The target is a GNAT family N-acetyltransferase from Pseudomonadota, with this sequence: MTIGVRPATDADRPVLRALFLHARRVTFDWLPAEQFHPGDFDAQTRGERILVAEDEAGAVTGFVSVWEPDAFIHHLFVAQERQREGIGHALLCAAGWPREPLRLKCLVRNERALAFYRAHGFAEAGRGSTDDGEYVLLESGHV

The starting antibody Fv, numbered sequentially along VH and along VL, is: VH: EVQLVESGGNLVQPGGSLRLSCEVSGFTIKGKLMSWVRQAPGQGLEWLSIIVRDSVILYAESVKDRFTISRPDSKNTLYLQMNSLRAEDTGTYFCARHKLSDKYDREVWGQGTTVTVSS VL: DIQMTQSPSSLSASVGDRVTITCQASQDIGSYLNWYQQKPGKAPKLLIYGASKLQTGVSSKFSGSGSGTHFTLTISSLQPEDIATYYCQQYWILSLSFGGGTKVEIK

Backbone model:
């Protein structure tokens, strides 16, 4: 299957809201599902560059949202049934990896995401806490 | 040619079960936004369910926990499994592919299949 | 969930009249609104998407306007073939709720 990555459009937003809501409820299963809302996507990606991954049929399979002033990956989600198909890698490349240094926060409990970023050469640059739990700050190299 | 054909509508007793089928031709339903909508006699349209991704499915509260939408990859067919049927489930059931963005070429609906729930 | 309220629920107008139907959303839905026409015994037909965009193959006698919470569908000159029930539908979220419908008749 060929993975296409393109800029998001306003027409993508209803699907992105559904994917984001579902992905957060599944990923953060220790938190009440009711605290996640469709409008969270719009609020949490405001002012960010959003790229979508799509398959040959034009179905949106994932997205990445980047706060460009800091080269900061705010969100990277892949549809649960489409994981391990290289979609996460394609989104990361489109966001600028490996040529551009990138930064992100990843919850310590999100072991799958940590493994993904470490396999892509991201290294721990700090730690902190939020209401959602302890996180690590990850940064990629400059080479 | 793009076509959606619903089948499986029938007369059924309250508490019974029924499975509706929507056979699709002219496009592959895998990855597409597909929905079920019903219309009680003389009433308006009521959205019931949409499959966004195989792992991302939404239901109307009126049918949540009783109805299940599915699309097995091998058949290019959308299903609606309806359990614990009630008189208020009586109506015509449509399957649809909605035009929700400029990316989808057109909105496509089937002609509907009629479900009657009565004793 | 987002509730969609249409008004009027029914109307009668003369051939050639300009007809306006309104739809109100329970929250801001931007321009994520569709308008459908349904004739008796038929599936709904999409007229307008994105609140104001005319679907391919639909007569330009139909037009849509509005954003946020208040939307209108206009039929510029009502004809006998326009006798139908008209529905709005929000798609801001994919719980694709419809309005209650507006039945249009010729007097």
């Amino acid at each position: 299957m060929t993975i296409g990555v393109r800029p998001a459009t306003d027409a993508d937003r209803p699907v992105l809201r559904a994917l984001f809501l579902h992905a957060r409820r599944v990923t953060f299963d220790w938190l009440p599902a009711e605290q996640f809302h469709p409008g969270d996507f719009d609020a949490q990606t405001r002012g960010e560059r959003i790229l979508v991954a799509e398959d040959e049929a034009g179905a949106v399979t994932g997205f990445v949202s980047v706060w460009e002033p800091d080269a900061f990956i705010h969100h990277l989600f892949v549809a649960q049934e489409r994981q391990r198909e290289g979609i996460g890698h394609a989104l990361l490349c489109a966001a600028g990896w490996p040529r551009e240094p990138l930064r992100l926060k990843c919850l310590v409990r999100n072991e799958r995401a940590l493994a993904f970023y470490r396999a892509h050469g991201f290294a721990e640059a700090g730690r902190g806490s939020t209401d959602d739990g302890e996180y690590v700050l990850l940064e990629s190299g400059h080479v | 040619e793009v076509q959606l054909v619903e089948s499986g509508g029938n007369l059924v007793q309250p508490g019974g079960s029924l499975r509706l089928s929507c056979e699709v031709s002219g496009f592959t339903i895998k990855g597409k936004l597909m929905s079920w909508v019903r219309q009680a006699p003389g009433q308006g349209l009521e959205w019931l369910s949409i499959i966004v991704r195989d792992s991302v499915i939404l239901y109307a509260e009126s049918v949540k926990d009783r109805f299940t939408i599915s699309r097995p990859d091998s058949k290019n067919t959308l299903y609606l499994q309806m359990n614990s049927l009630r008189a208020e489930d009586t109506g015509t059931y449509f399957c649809a592919r909605h035009k929700l963005s400029d990316k989808y070429d057109r909105e496509v609906w089937g002609q509907g299949t009629t479900v009657t729930v009565s004793s | 969930d987002i509730q969609m309220t249409q008004s009027p629920s029914s109307l009668s107008a003369s051939v050639g009249d300009r007809v306006t139907i309104t739809c109100q959303a329970s929250q801001d839905i931007g321009s994520y609104l569709n308008w459908y026409q349904q004739k008796p015994g038929k599936a709904p037909k999409l007229l307008i998407y994105g609140a104001s965009k005319l679907q391919t193959g639909v007569s330009s006698k139909f037009s849509g306007s509005g954003s946020g919470t208040h939307f209108t569908l206009t039929i510029s000159s009502l004809q006998p073939e326009d006798i139908a029930t008209y529905y709005c539908q929000q798609y801001w979220i994919l719980s694709l709720s419809f309005g209650g419908g507006t039945k249009v008749e010729i007097k």

Every structure and every judgement of binding here comes from computation, not experiment.

Under the first pair of mutations, VH leucine 33 to methionine and VL leucine 94 to phenylalanine, predicted affinity for the target goes down sharply. In the starting design both leucines rest against target Val15, and VL Leu94 also meets target Pro14. The mutant has no reliably modelled pose, so its contacts are unknown. A longer chain or a broad ring may fit poorly against this small nonpolar patch, but either mutation could be responsible.

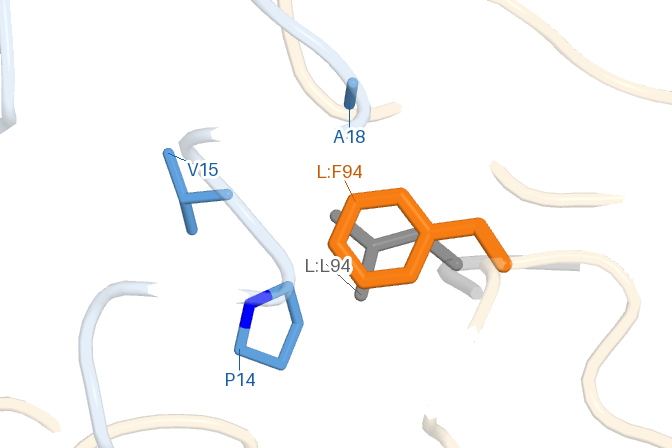
VL leucine 94 to phenylalanine beside target Pro14, Val15 and Ala18, with the old side chain gray, the new one orange and target residues blue. Here and below, any dashes link polar atoms that lie close in one sampled model; the discussion ignores those that don't recur across predictions.

When introduced into the starting design, VL tyrosine 32 to phenylalanine has essentially no effect on predicted binding. The tyrosine lies against target Pro14 and forms a hydrogen bond to the backbone of target Asp10. Phenylalanine gives up that bond but contacts both residues, while VH Val56 gains a contact with target Leu19. The ring therefore seems to matter more than its hydroxyl. The mutation is not kept.

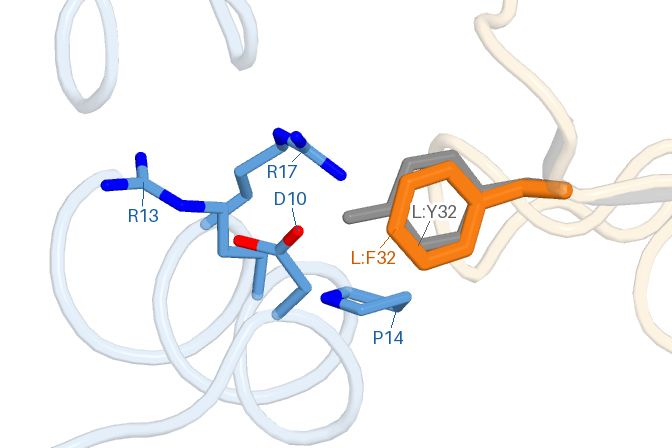
VL tyrosine 32 to phenylalanine, with target Asp10, Arg13, Pro14 and Arg17.

It would seem that VH serine 55 to leucine, with VL isoleucine 93 to valine, leaves predicted affinity far lower. VH Ser55 hydrogen-bonds to target Glu81 through its hydroxyl and to target His22 through its backbone, and VL Ile93 leans on target Pro38. No dependable complex emerges for the mutant. Leucine has no hydroxyl to offer a carboxylate and valine has less reach than isoleucine, so both changes are plausible causes.

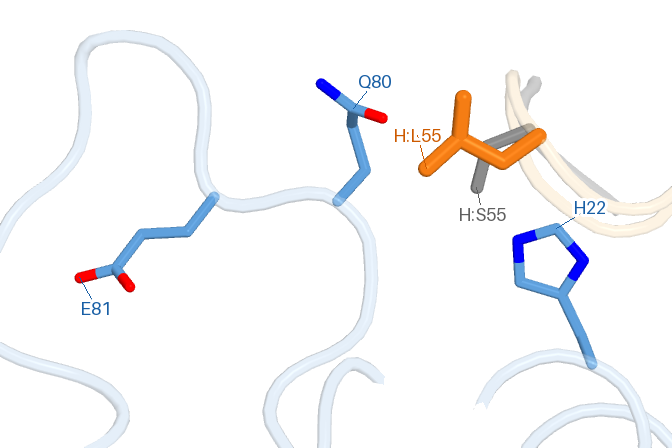
VH serine 55 to leucine, with target His22, Gln80 and Glu81.

VH aspartate 54 to tryptophan and VL tyrosine 91 to isoleucine may together render the binder far less potent than the starting design, according to the prediction. The aspartate touches target Glu81 and bonds to it through its own backbone, while the tyrosine covers target Pro14. The mutant cannot be placed with confidence, perhaps because the indole crowds the site or because isoleucine cannot supply a flat face for the proline.

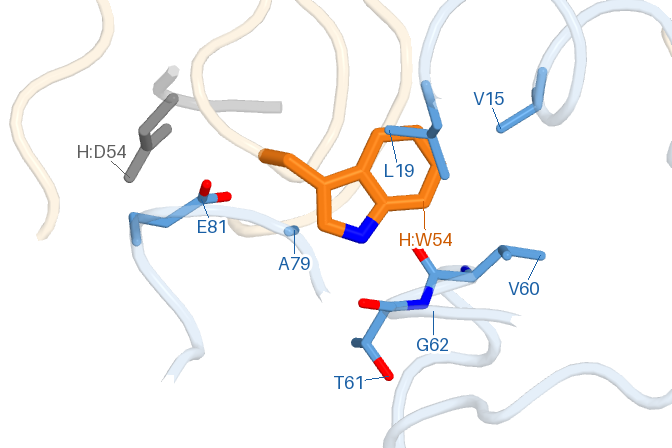
VH aspartate 54 to tryptophan, laid onto the earlier pose near target Leu19, Val60, Ala79 and Glu81.

Under VL leucine 94 to arginine alone, computed affinity goes down steeply. The leucine sits against target Pro14 and Val15, neither of which has a side chain able to compensate a charge. Although the arginine has no trustworthy pose to inspect, the result suggests that a long, charged residue is ill suited to this nonpolar stretch of helix.

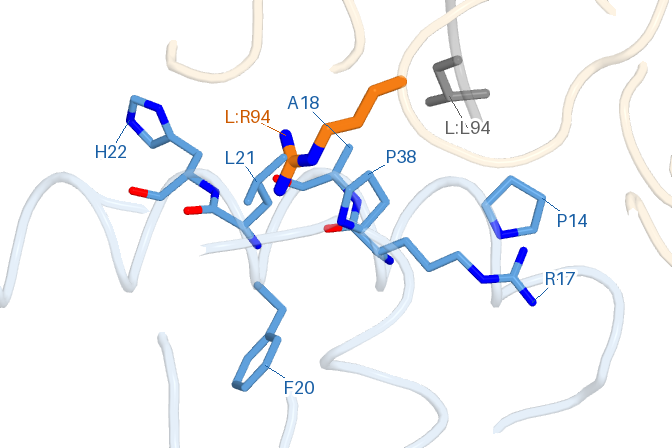
VL leucine 94 to arginine, laid onto the earlier pose near target Pro14, Arg17, Ala18 and Pro38.

When introduced together, VH leucine 33 to isoleucine, VH serine 55 to tyrosine and VL tyrosine 91 to arginine severely impair predicted binding. The original residues engage target Val15, Glu81 and Pro14 respectively, so separate parts of the interface change at once. With no settled arrangement for the mutant, the effects of altered branching, added bulk and new charge cannot be separated.

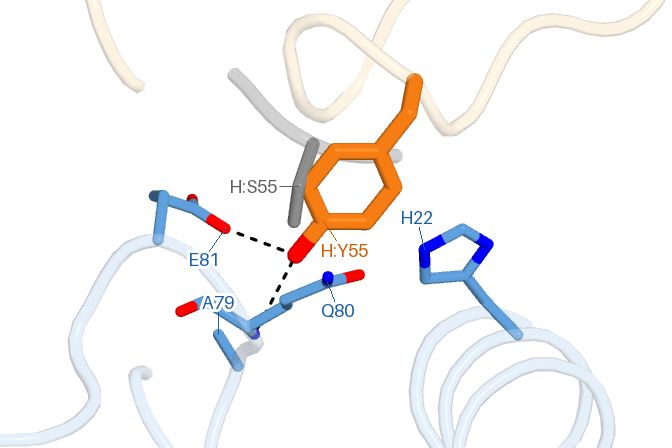
VH serine 55 to tyrosine, with target His22, Ala79, Gln80 and Glu81.

It would seem that VL tyrosine 32 to valine leaves modelled affinity much lower. Tyrosine and phenylalanine both reach target Asp10 and Pro14 from this position, whereas valine yields no credible complex. Since losing the hydroxyl alone is tolerated, the likely cost here is the aromatic ring, whose face suits the ring of a proline.

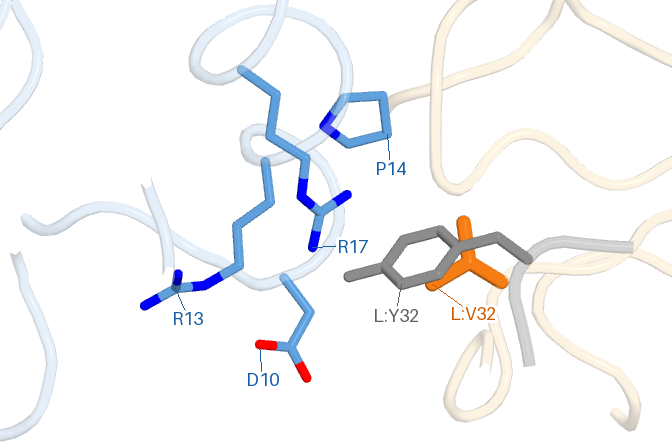
VL tyrosine 32 to valine, with target Asp10, Arg13, Pro14 and Arg17.

VH aspartate 54 to glutamate, VH valine 56 to proline and VL tyrosine 32 to leucine are predicted to render the binder far less potent than the starting design. Before mutation, VH Asp54 meets target Glu81, and VH Val56 lies against target Ala18 and His22. Afterwards the pose is uncertain. Removing the VL ring from target Pro14 again accompanies a large loss, though the longer acid or the proline may also disturb the VH loop.

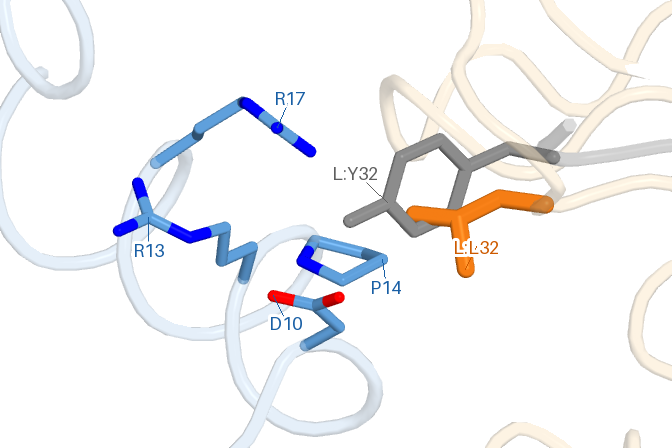
VL tyrosine 32 to leucine, with target Asp10, Arg13, Pro14 and Arg17.

Under VH glycine 31 to isoleucine, expected affinity goes down greatly. This CDR-H1 glycine only grazes target Ala59, and the mutant has no reliable pose, so the contacts do not explain the loss. There may be no room for a branched side chain, or the loop may need the backbone freedom of glycine.

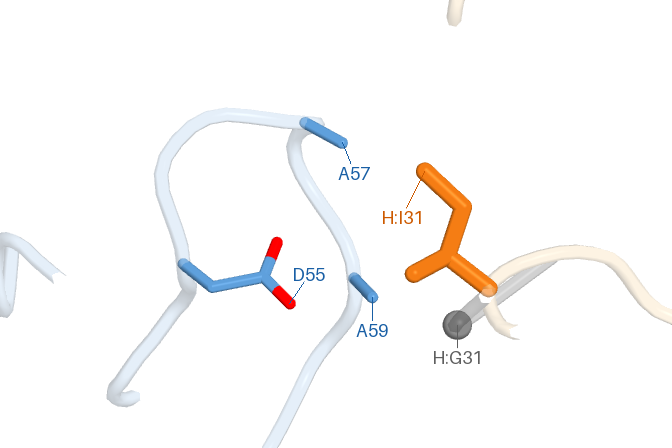
VH glycine 31 to isoleucine, with target Asp55, Ala57 and Ala59.

When introduced as a pair, VH glycine 31 to proline and VH serine 55 to arginine strongly impair computed binding, and the starting design remains the best so far. Proline restricts the backbone near target Ala59, and arginine removes the hydroxyl that bonds to target Glu81. Arginine could in principle pair with that glutamate, but there is no convincing model of the complex to support such a bridge.

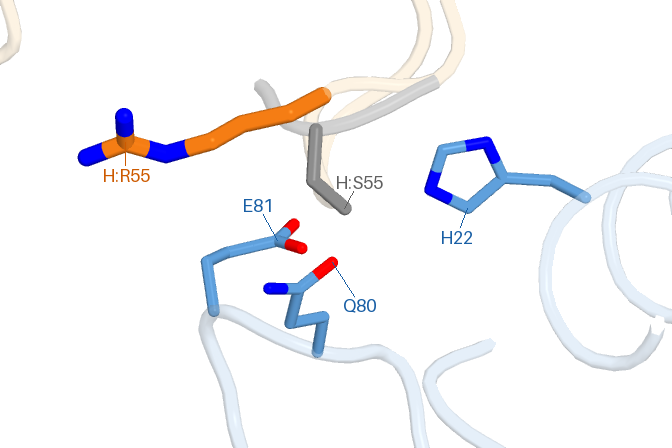
VH serine 55 to arginine, laid onto the earlier pose near target His22, Gln80 and Glu81.

It would seem that VH arginine 53 to proline leaves predicted affinity far higher, and this mutant becomes the best design so far. The arginine contacts target Leu19 and forms a salt bridge with target Glu81, but also lies close to the positive charge of target Arg82. Proline merely brushes target Val60. Nearby, VH Asp54 gains contact with target Ala79, while VH Ser55 loses its backbone bond to target His22 and VH Val56 leaves target Ala18. Contacts alone hardly account for the gain, which may reflect relief of charge repulsion or a favorably stiffened CDR-H2.

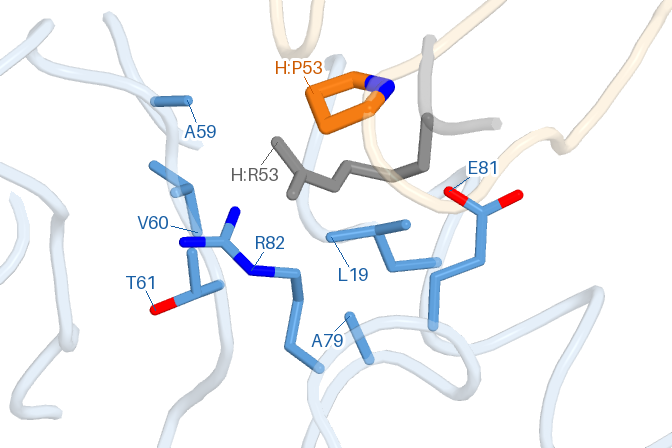
VH arginine 53 to proline, with target Leu19, Val60, Glu81 and Arg82.

VL isoleucine 93 to threonine may render the binder, by prediction, far less potent than the best design so far. Isoleucine presents a hydrocarbon surface to target Pro38, whereas the threonine mutant cannot be positioned with any certainty. A smaller, more polar side chain is probably a poorer partner for that proline, and isoleucine stays.

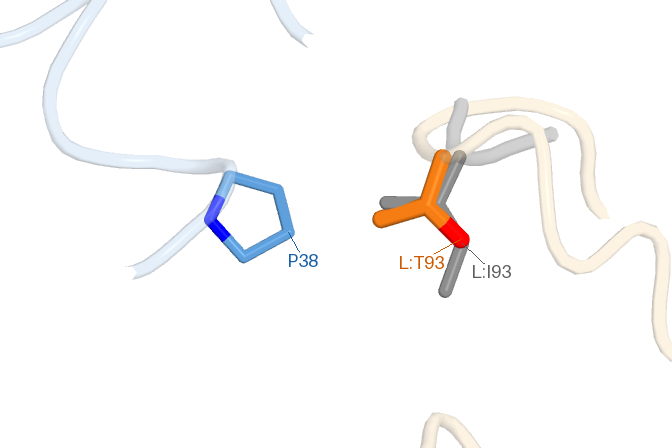
VL isoleucine 93 to threonine, with target Pro38.

Under VH aspartate 54 to proline, VH leucine 100 to tryptophan and VL tryptophan 92 to phenylalanine, predicted affinity goes up, and all three are carried forward. In the preceding best design, the aspartate touches target Ala79 and bonds to the backbone of target Gln80, but sits near the like charge of target Glu81. Proline removes that charge and rests against target Ala79 and Arg82.

VH Trp100 only skims target Ala11, much as leucine skims target Ala11 and Val15. VL Phe92 retains the packing and backbone hydrogen bond with target Arg17 but gives up target Pro38 and Gly39, and VH Val52 gains contact with target Val15. Relief of repulsion is again a possible explanation, although no single mutation can be credited.

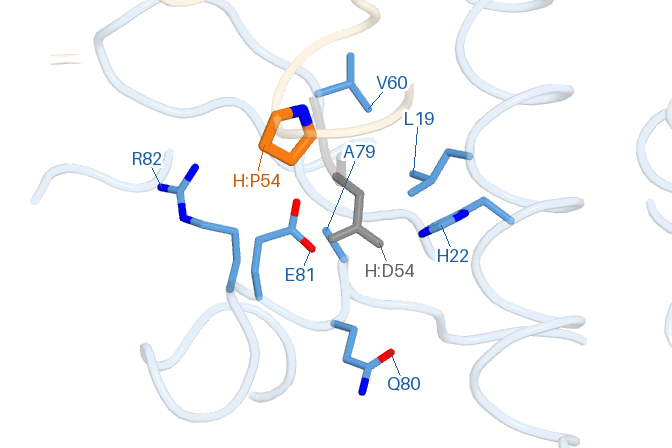
VH aspartate 54 to proline, with target Ala79, Gln80, Glu81 and Arg82.

When introduced into this new binder, VH valine 52 to isoleucine and VL isoleucine 93 to threonine impair modelled binding, and neither is kept. Despite its greater size, VH Ile52 trades the valine's packing against target Val15 for glancing contact with target Val15 and Ala18, while VH Trp100 gains target Val15 and Val60. VL Thr93 still meets target Pro38, so threonine can hold that contact in this setting. Its earlier result makes it a suspect, but the looser fit at VH position 52 may contribute.

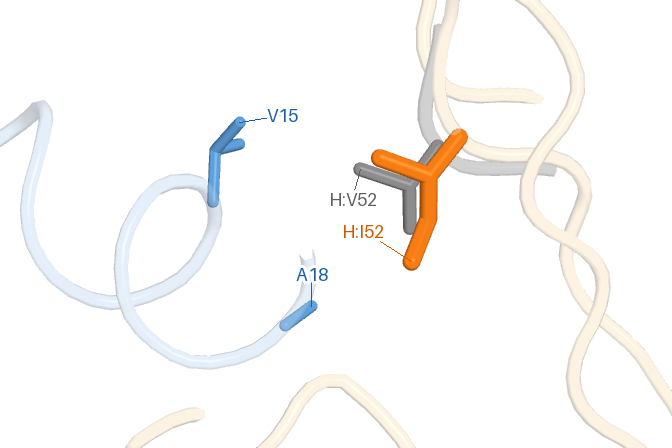
VH valine 52 to isoleucine, with target Val15 and Ala18.

It would seem that VH serine 55 to arginine, with VL leucine 94 to isoleucine, leaves computed affinity far lower, so both are dropped. The serine's hydrogen bond to target Glu81 disappears, and arginine finds no lasting partner despite its complementary charge. VL Ile94 keeps target Pro14 but exchanges target Val15 for Ala18, as VH Trp100 picks up target Val15. Either the lost bond or the rearranged packing could underlie the decline.

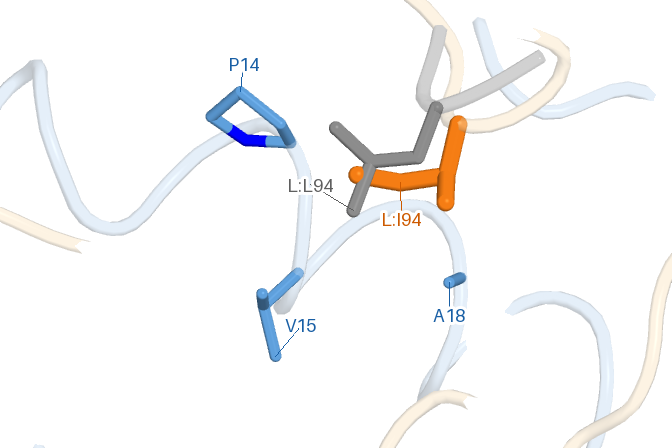
VL leucine 94 to isoleucine, with target Pro14, Val15 and Ala18.

VH aspartate 105 to tryptophan and VL glutamine 55 to alanine are expected to render the binder more potent than the best design so far, and both are retained. Neither position is in consistent contact with the target, before or after. However, VH Trp100 now settles against target Ala11 and hydrogen-bonds to its backbone, while VH Leu33 loses target Val15. The benefit appears indirect, perhaps a repositioning of CDR-H3, and cannot be assigned to either mutation alone.

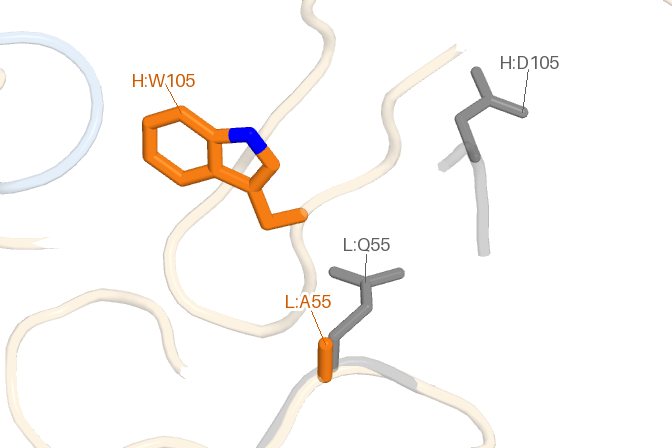
VH aspartate 105 to tryptophan and VL glutamine 55 to alanine, with the old binder laid onto the new pose and no target residue near enough to draw.

Under VH glycine 31 to serine, VH aspartate 102 to glutamate and VL tyrosine 91 to asparagine, predicted affinity goes down sharply. Serine presses against target Ala57, which glycine only brushes, and the acid at VH position 102 remains marginal near target Ala11. Asparagine scarcely reaches target Pro14, previously covered by the tyrosine ring. The pose also shifts, separating VH Pro54 from target Arg82 and costing VH Trp100 its packing and bond with target Ala11. These losses plausibly outweigh the new contact, though which mutation causes the shift is unresolved.

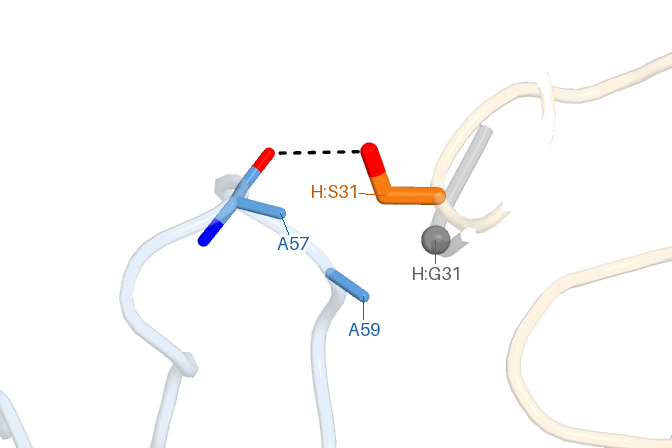
VH glycine 31 to serine, with target Ala57 and Ala59.

The best design overall is therefore the preceding one, carrying VH Pro53, Pro54, Trp100 and Trp105 with VL Ala55 and Phe92. Its interface is modelled with confidence, and it is predicted to bind far better than the starting design. Its sequence is: VH: EVQLVESGGNLVQPGGSLRLSCEVSGFTIKGKLMSWVRQAPGQGLEWLSIIVPPSVILYAESVKDRFTISRPDSKNTLYLQMNSLRAEDTGTYFCARHKWSDKYWREVWGQGTTVTVSS VL: DIQMTQSPSSLSASVGDRVTITCQASQDIGSYLNWYQQKPGKAPKLLIYGASKLATGVSSKFSGSGSGTHFTLTISSLQPEDIATYYCQQYFILSLSFGGGTKVEIK

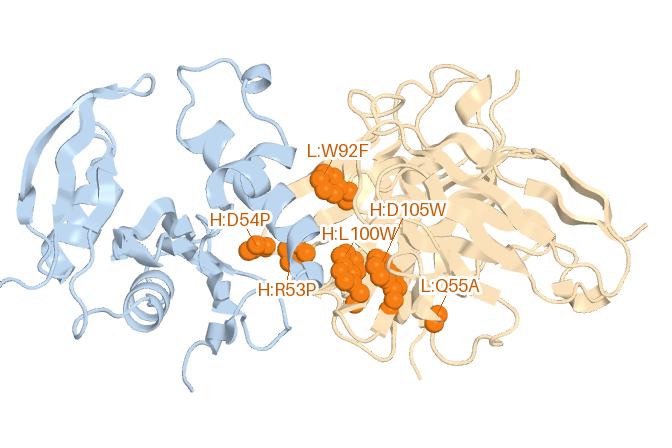
The whole final complex, with the target pale blue, the binder pale orange and side chains that differ from the start as orange spheres.

Against this target, the predictions favor aromatic and aliphatic cover for the helical surface around target Pro14 and Val15. Rings at VL positions 32 and 91 supply it together with VL Leu94 and VH Val52, and the evidence for a ring is clearest at VL position 32. Alongside them, VL Phe92 holds target Arg17, nonpolar VL Ile93 meets target Pro38, and VH Trp100 bonds to the backbone of target Ala11, apparently helped by residues outside the interface.

Near target Ala79, Glu81 and Arg82, the predictions favor a compact, uncharged CDR-H2 tip, with prolines at VH positions 53 and 54, a small hydrogen-bonding serine at VH position 55, and VH Val56 against target His22. They disfavor arginine at VH position 53 or VL position 94, a small aliphatic residue at VL position 32, threonine at VL position 93 and bulk at VH Gly31. Replacing VH Ser55 or VL Tyr91 also seems best avoided, as every such mutant has much lower predicted affinity, although each carries other mutations too.